The binder in this study covered a largely aromatic patch on a nucleotidyltransferase family protein from Alphaproteobacteria. The patch comprised a helix and the loop leading into it, with charged side chains and a short stretch of strand at its margins.

Target sequence: MQRETAIAVIRSHEAELKELGAVSVALFGSTARGEAGPNSDVDVAVRLDERFRGFYAFGALDRIKLRLTELLKVNVDVIPEPSEPGPLKTAIDKDRQFAF

Starting binder, a helical miniprotein of 82 residues: QYSLYSRAGELWRRFKERLGPALEEVMRRHDGVEVPDSEEPRRLEEFINKLSRLLERNYGKSDPEAFLRLIEEEFERFLESQ

Backbone model:
């Protein structure tokens, strides 16, 4: 999927995604770098509202994943932010392209 | 890290499949929606809060596999107590 297409779709549903618990949503990985094929998974980093801590975070992430997959019509992998230090966090920090 | 979040998401989906409506009500209550008070969602909410504390205390301190196994064991124990 094209980066600009994914960002436009996500941004147009900002209010709904915020109701699901997403304070911010950003692309990372191959879609964010403009290297994704038409059927590539879309990688998304999400900062959650503070009320979604512990196991509640997984509930919020799951419903955000399901909704984004429905909206983008490709598989979406959702990662919470902030991430723990490591290669994943470094990649997200480098590649991040905010939709909102 | 991908592996951990992917497997935690699978565990959540298995949890949701086993407890469906009660879990949806707990999420609605956590979203701030006023819902009727009842025993099953209350017991599940108490378990989820316990599980959340375990996650917060153990996240990043142990091997990811051991951490996921701990969570799965607590889930199975809860189901057996129902």
């Amino acid at each position: 999927m094209q980066r600009e297409t994914a960002i436009a779709v996500i941004r147009s549903h900002e209010a709904e995604l915020k109701e699901l618990g997403a304070v911010s949503v950003a692309l990372f990985g191959s879609t964010a770098r403009g290297e994704a094929g038409p059927n590539s998974d879309v990688d998304v980093a999400v900062r959650l509202d503070e009320r979604f801590r512990g196991f509640y975070a997984f509930g919020a992430l799951d419903r955000i994943k399901l909704r984004l997959t429905e909206l983008l019509k490709v598989n979406v992998d959702v990662i919470p932010e902030p991430s723990e230090p490591g290669p994943l966090k470094t990649a997200i920090d480098k590649d991040r392209q905010f939709a909102f | 890290q991908y592996s951990l979040y992917s497997r935690a998401g699978e565990l959540w989906r298995r949890f949701k499949e086993r407890l469906g409506p009660a879990l949806e009500e707990v999420m609605r209550r956590h979203d701030g929606v006023e819902v009727p008070d009842s025993e099953e969602p209350r017991r599940l909410e108490e378990f989820i809060n316990k599980l959340s504390r375990l996650l917060e205390r153990n996240y990043g301190k142990s091997d990811p596999e051991a951490f996921l196994r701990l969570i799965e064991e607590e889930f199975e124990r809860f189901l057996e107590s129902q």

On the target, the loop supplied R51, F52, R53 and G54, and the helix continued with F55, Y56 and F58 through R63. P80 and E84 lay nearby. None of these binders was made or assayed, so every structure and outcome is a computed prediction.

## Design 1: G9S/H30R

Variant G9S/H30R behaved as an improved binder in the prediction. The starting design had no reliable placement on the target, but this one did, with R30 of the binder's second helix lying against target F52 and Y56. Arginine's long stem and flat charged tip suit aromatic rings. S9, in the first helix, made no persistent contact, though replacing glycine may have steadied that helix. Either edit could have been responsible, and both were kept.

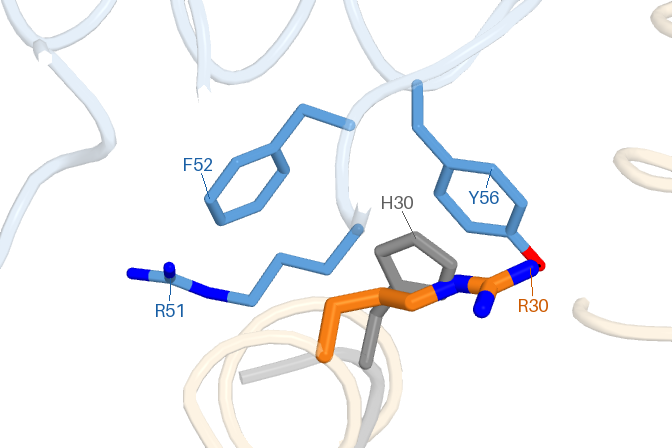
H30R is shown with target R51, F52 and Y56, with the old side chain in gray, the new one in orange and target residues in blue. The close-ups each come from a single predicted structure, whose polar contacts are dashed; the text follows the consensus of the predictions, so the two can differ.

## Design 2: A8L

With A8L, engagement of the target was predicted to be enhanced. Both alanine and leucine at this first-helix position touched target F58, but the larger leucine probably covered the ring more fully. Binder Y5 also gained a hydrogen bond to the backbone of target V78, while binder W12 lost its contact with target D62 and binder D31 its salt bridge to target R51. A8L joined the best design so far.

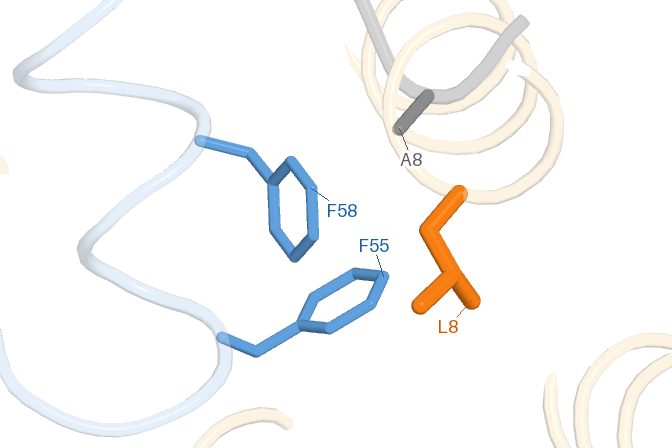
A8L is shown beside target F55 and F58.

## Design 3: Y5K/L8A

Carrying Y5K/L8A, the binder was impaired in predicted binding relative to the best design so far. Binder Y5 had rested against target F58, L61, I79 and P80 and hydrogen-bonded to the V78 backbone. Lysine only grazed target F58, P80 and E84, as might be expected of a flexible, charged chain on a mostly nonpolar surface. A8 still reached target F58, but this reversal undid the previous gain, so the loss could not be assigned to lysine alone. Both edits were dropped.

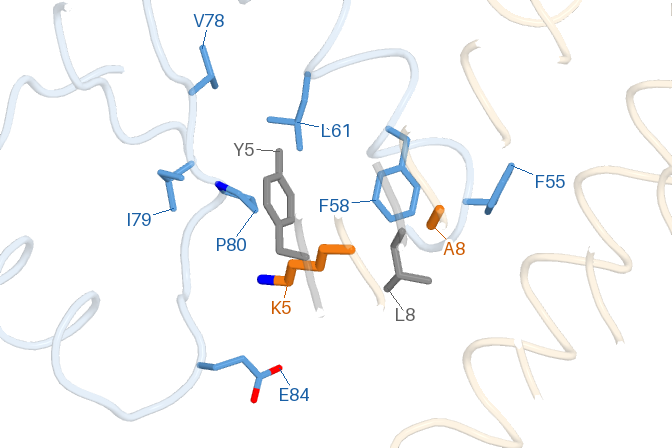
Y5K/L8A is shown with target F55, F58, L61, V78, I79, P80 and E84.

## Design 4: Y2K/S52D

Against the best design so far, Y2K/S52D likely lost on binding. Neither residue at binder position 2, near the chain's start, held a lasting contact. In the third helix, D52 preserved serine's contact with target G54 and its hydrogen bond to the F55 backbone, and added packing on F55. Binder D31 even regained its salt bridge to target R51. These contacts did not explain the loss, although partly burying a carboxylate could have been costly. The pair was discarded.

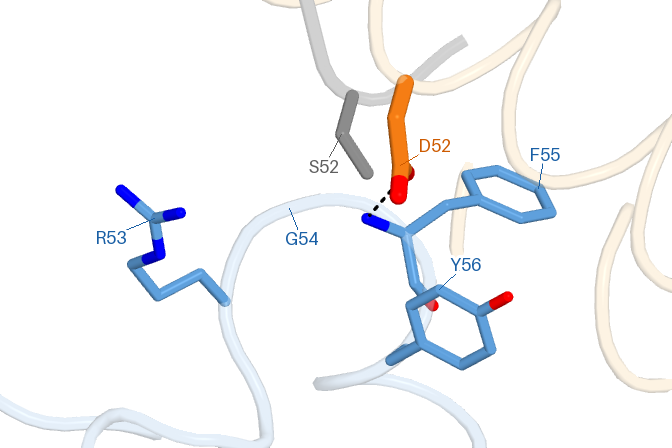
S52D is shown near target R53, G54, F55 and Y56.

## Design 5: S52E/Y59E

The predicted result for S52E/Y59E was a severe setback. No dependable complex emerged. Binder S52 had fitted closely against target G54 and the F55 backbone, where glutamate may have been too long. Binder Y59, in a loop, had touched and hydrogen-bonded to target E84, so glutamate there would have set acid against acid. Either change could have done the damage, and neither was retained.

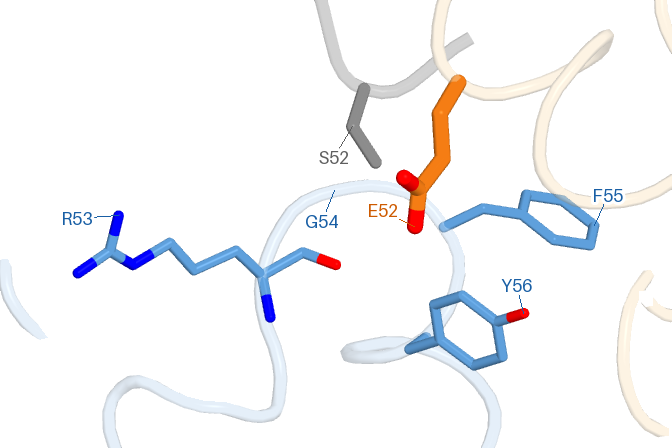
S52E is shown with target R53, G54, F55 and Y56.

## Design 6: R30W/I48V

When R30W/I48V was modeled, the complex was destabilized. Binder R30 had lain against target F52 and Y56, with a backbone hydrogen bond to target R51; tryptophan kept only the F52 contact. In the third helix, V48 still touched target Y56, but with a smaller side chain. Binder M27 shifted from target F52 to Y56, and binder Y5 lost its bond to target V78. A rigid ring may have fitted less well than arginine, though valine could have contributed. Both edits were set aside.

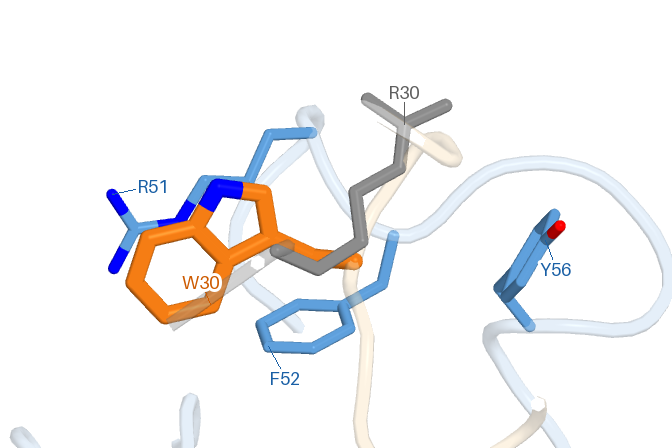
R30W is shown beside target R51, F52 and Y56.

## Design 7: W12Q

Variant W12Q behaved as a badly compromised binder in the prediction. Tryptophan, projecting from the binder's first helix, had covered target F55, F58 and G59. With glutamine, the binder could no longer be placed reliably. Glycine leaves an opening on a helix surface that a broad ring can fill, and a narrow polar side chain probably could not substitute. This lone edit marked W12 as a likely anchor, and tryptophan stayed.

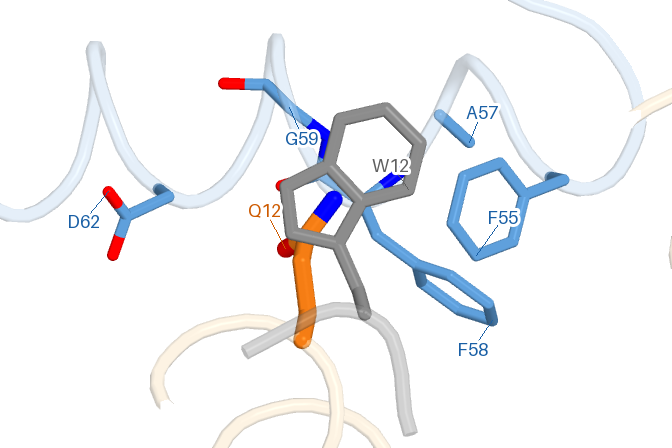
W12Q is shown with target F55, A57, F58, G59 and D62.

## Design 8: L51A/S52T

On taking up L51A/S52T, the binder was expected to engage the target better. In the third helix, A51 still touched target F55 despite its smaller size. T52 kept serine's contact with target G54 and its bond to the F55 backbone, and also reached target R53, consistent with adding a methyl group while retaining the hydroxyl.

Elsewhere, binder S9, M27 and N49 gained contacts with target F58, A60 and Y56, respectively, while binder Y5 let go of target L61 and V78. The binder may have settled slightly differently, though the edits' separate contributions were unknown. This became the best design so far.

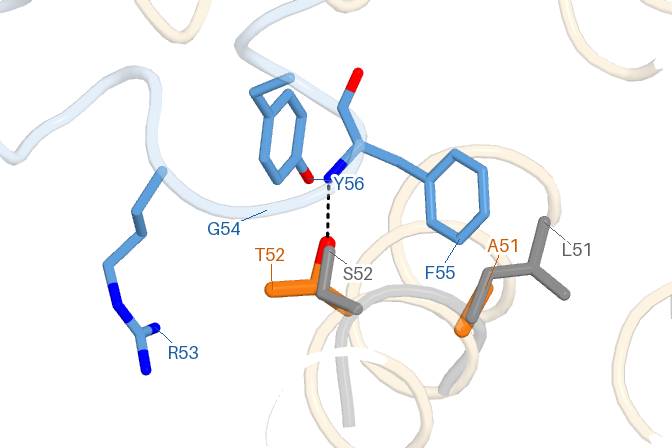
L51A/S52T is shown against target R53, G54, F55 and Y56.

## Design 9: W12F/D31H

Carrying W12F/D31H, the binder was predicted to bind less well than the best design so far. F12 still covered target F55, F58 and G59, but with a smaller ring and no hydrogen-bond donor. In the second helix, D31 had by then formed a salt bridge with target R63. Histidine exchanged it for contacts with target L20 and F52 and a hydrogen bond to the L20 backbone, while binder M27 lost target A60. An aromatic residue at position 12 seemed sufficient to preserve docking, but the cost could have come from either edit. Neither was kept.

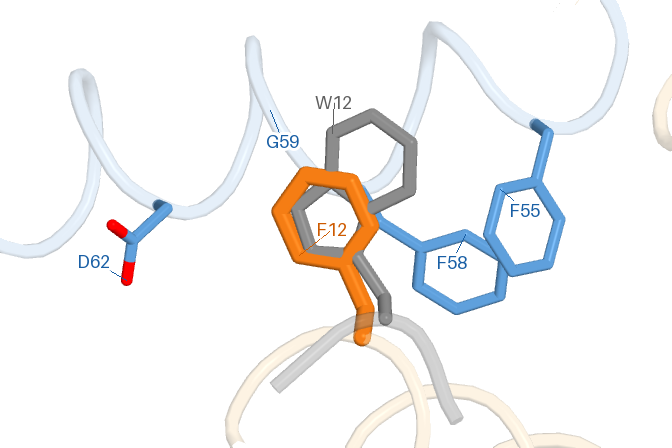
W12F is shown with target F55, F58, G59 and D62.

## Design 10: S9W/W12I

Against the best design so far, S9W/W12I likely lost heavily on binding. Binder S9 had touched target F58, and binder W12 had spanned target F55, F58 and G59; the variant found no convincing position. Branched isoleucine lacks tryptophan's flat face, and a new tryptophan one turn away did not compensate and may itself have crowded the interface. The pair was rejected.

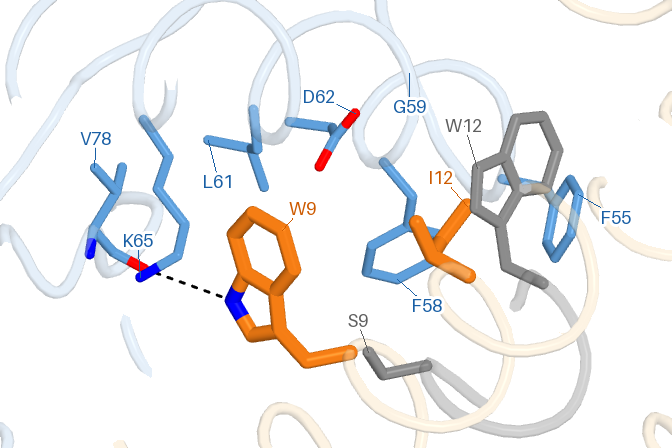
S9W/W12I is shown with target residues including F55, F58, G59 and D62.

## Design 11: L8M/F75L

For L8M/F75L, the computed outcome was a setback. M8 touched target F55 and F58, as leucine had. Binder F75, in the fourth helix, had met target F55, but L75 made no lasting contact. Binder I71 also lost target F55, and binder S9 lost target F58. New contacts from binder F15 and I48 to target F55, and from binder Y5 to target L61, did not make up the difference. Withdrawal of the fourth helix from F55 was a plausible cause, though methionine was not cleared. Both edits were dropped.

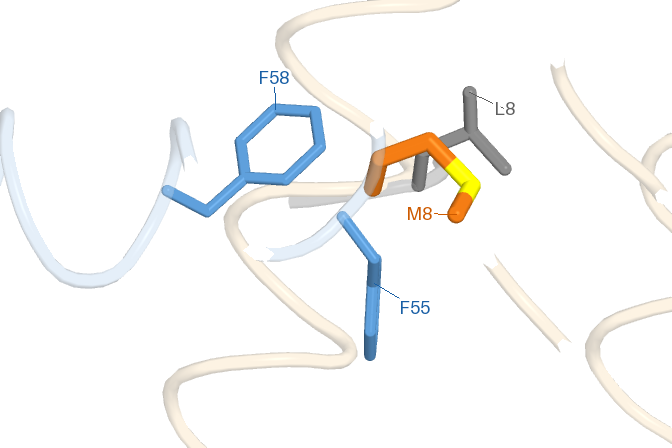
L8M is shown beside target F55 and F58.

## Design 12: L8P/F75L

When L8P/F75L was modeled, the complex was strongly destabilized. No reliable arrangement remained to replace the contacts of binder L8 with target F55 and F58, or of binder F75 with target F55. Design 11 had still docked with F75L, which pointed to proline for the further loss. Proline cannot donate a helical backbone hydrogen bond and probably distorted the helix bearing Y5 and W12. The variant was abandoned.

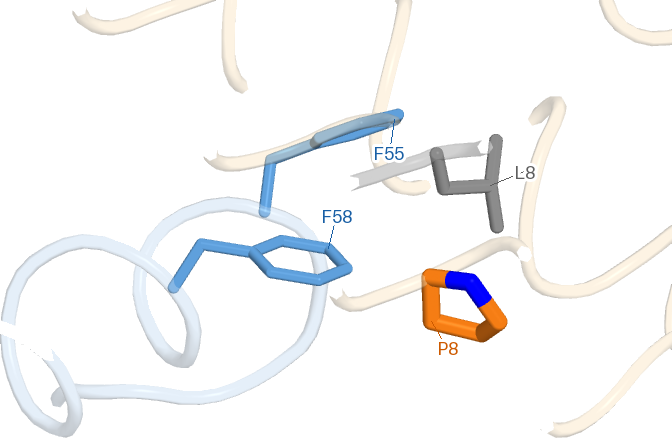
L8P is laid onto the earlier design's pose, beside target F55 and F58.

## Design 13: D31G/N49D

Variant D31G/N49D was predicted to be an improved binder. G31 gave up aspartate's salt bridge to target R63 and formed a backbone hydrogen bond to target R51, perhaps helped by glycine's conformational freedom. Binder E24 took over the pairing with R63. In the third helix, D49 kept asparagine's packing and hydrogen bond with target Y56, and a carboxylate may accept that bond more strongly. Binder E45 added a backbone hydrogen bond to the same tyrosine. The edits shared the credit and entered the best design so far together.

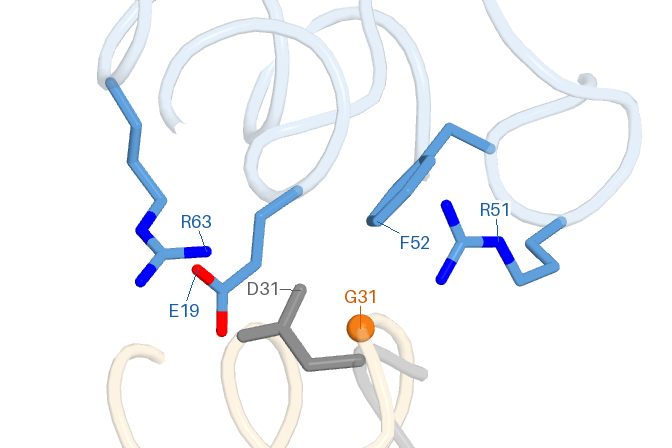
D31G is shown with target E19, R51, F52 and R63.

## Design 14: L55I

With L55I, engagement of the target was predicted to be impaired. Leucine in the binder's third helix had touched target G54 and F55; isoleucine touched only F55. Binder F47 and I48 gained contact with that ring, but binder I71 lost it, and the hydrogen bonds from binder E45 to target Y56 and binder Y59 to target E84 disappeared. As the side chains are isomers, shape was the likely cause: branching next to the backbone may have disturbed the helix's packing. Leucine was retained.

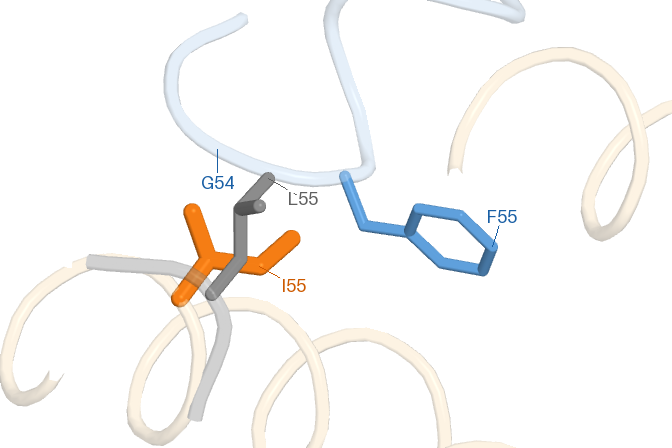
L55I is shown against target G54 and F55.

## Design 15: W12S/Y59R

Carrying W12S/Y59R, the binder fell far below the best design so far in predicted binding. Binder W12 had covered target F55, F58 and G59 and hydrogen-bonded to target D62, whereas serine reached only F58. Binder R59 lost tyrosine's hydrogen bond to target E84 and formed no stable contact, despite its complementary charge. The result fitted the earlier losses at position 12, although both edits removed interactions. Neither went forward.

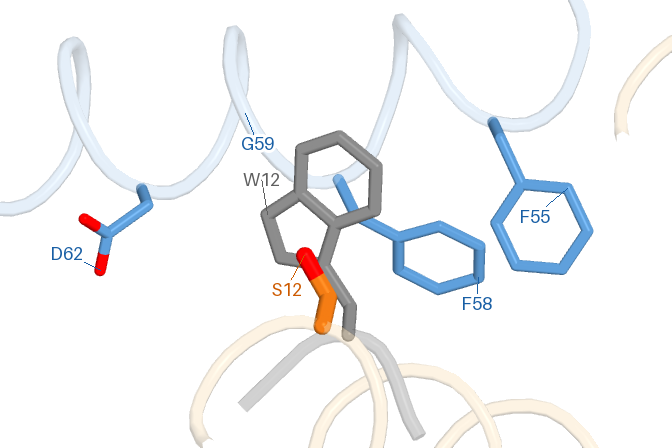
W12S is shown with target F55, F58, G59 and D62.

## Design 16: Y2S

Against the best design so far, Y2S likely won on binding. Neither tyrosine nor serine at this position in the binder's opening loop made a persistent target contact, so the interface offered no explanation. Serine often caps the beginning of a helix, which might have helped indirectly. The edit was kept.

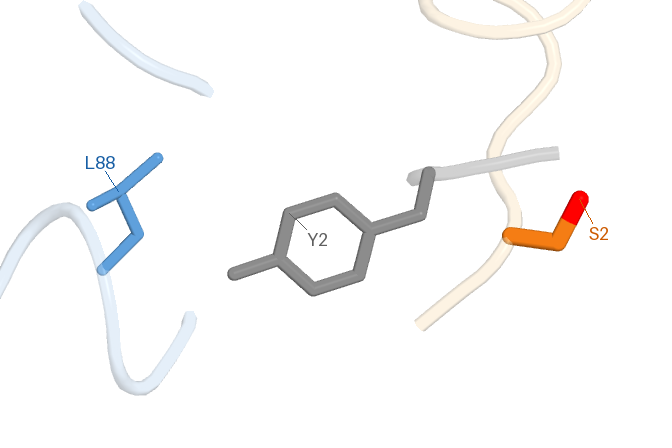
Y2S is shown with target L88.

## Design 17: L23V/L55I

The prediction for L23V/L55I was a large setback. Binder position 23, in the second helix, had no lasting target contact with either residue. I55 this time touched both target G54 and F55, but binder F75 lost target F55. Since L55I had been unfavorable alone, it probably contributed again. The contacts did not explain the size of the loss; valine, smaller and less suited to helices, may have weakened the binder's fold. Both edits were discarded.

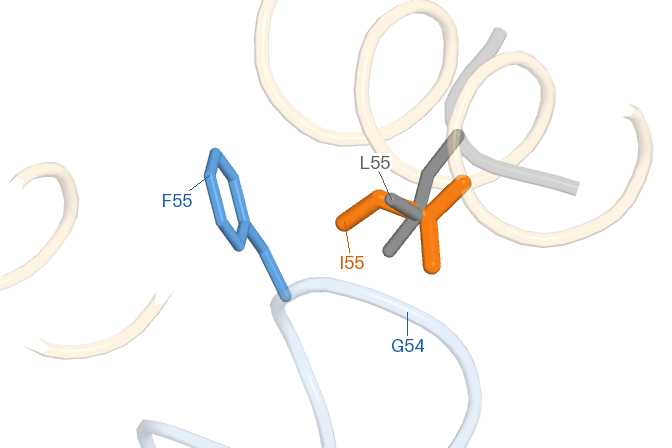
L55I is shown with target G54 and F55.

## What the target favored

The best design overall was design 16, carrying Y2S/A8L/G9S/H30R/D31G/N49D/L51A/S52T. It was predicted to bind far better than the start, with a confidently modeled interface.

Final binder sequence: QSSLYSRLSELWRRFKERLGPALEEVMRRRGGVEVPDSEEPRRLEEFIDKATRLLERNYGKSDPEAFLRLIEEEFERFLESQ

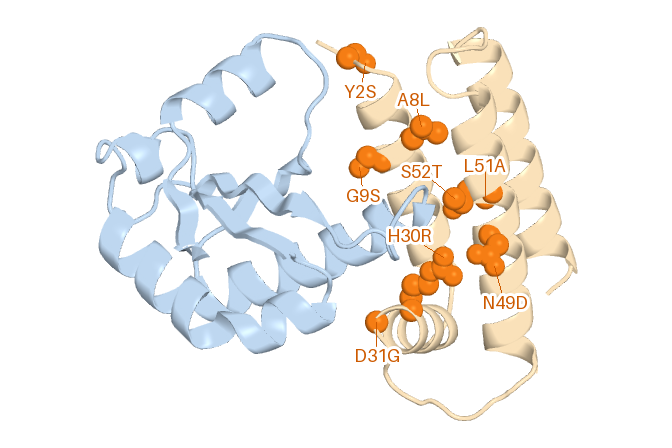
The whole final complex is shown with the target in pale blue, the binder in pale orange and side chains that differ from the start as orange spheres.

The predictions favored close nonpolar packing around the target's aromatic rings. Binder W12 offered a broad face to target F55, F58 and G59, and L8 and Y5 extended the cover over F58. Binder A51, L55, I71 and F75 also surrounded target F55, while M27, R30 and I48 met target Y56.

Polar contacts completed the modeled fit. Position 52 suited a small hydroxyl side chain bonding to the target F55 backbone, G31 bonded to target R51, and D49 and Y59 bonded to target Y56 and E84. Binder K16, E24 and E56 formed salt bridges with target D62, R63 and R53, respectively, although these positions were never varied.

The predictions argued most directly against losing the ring at binder position 12, placing proline at 8 or putting isoleucine at 55. On the weaker evidence of paired edits, they also disfavored acids at 52, charged replacements for Y5 or Y59, tryptophan at 30 and smaller side chains at 23 or 75.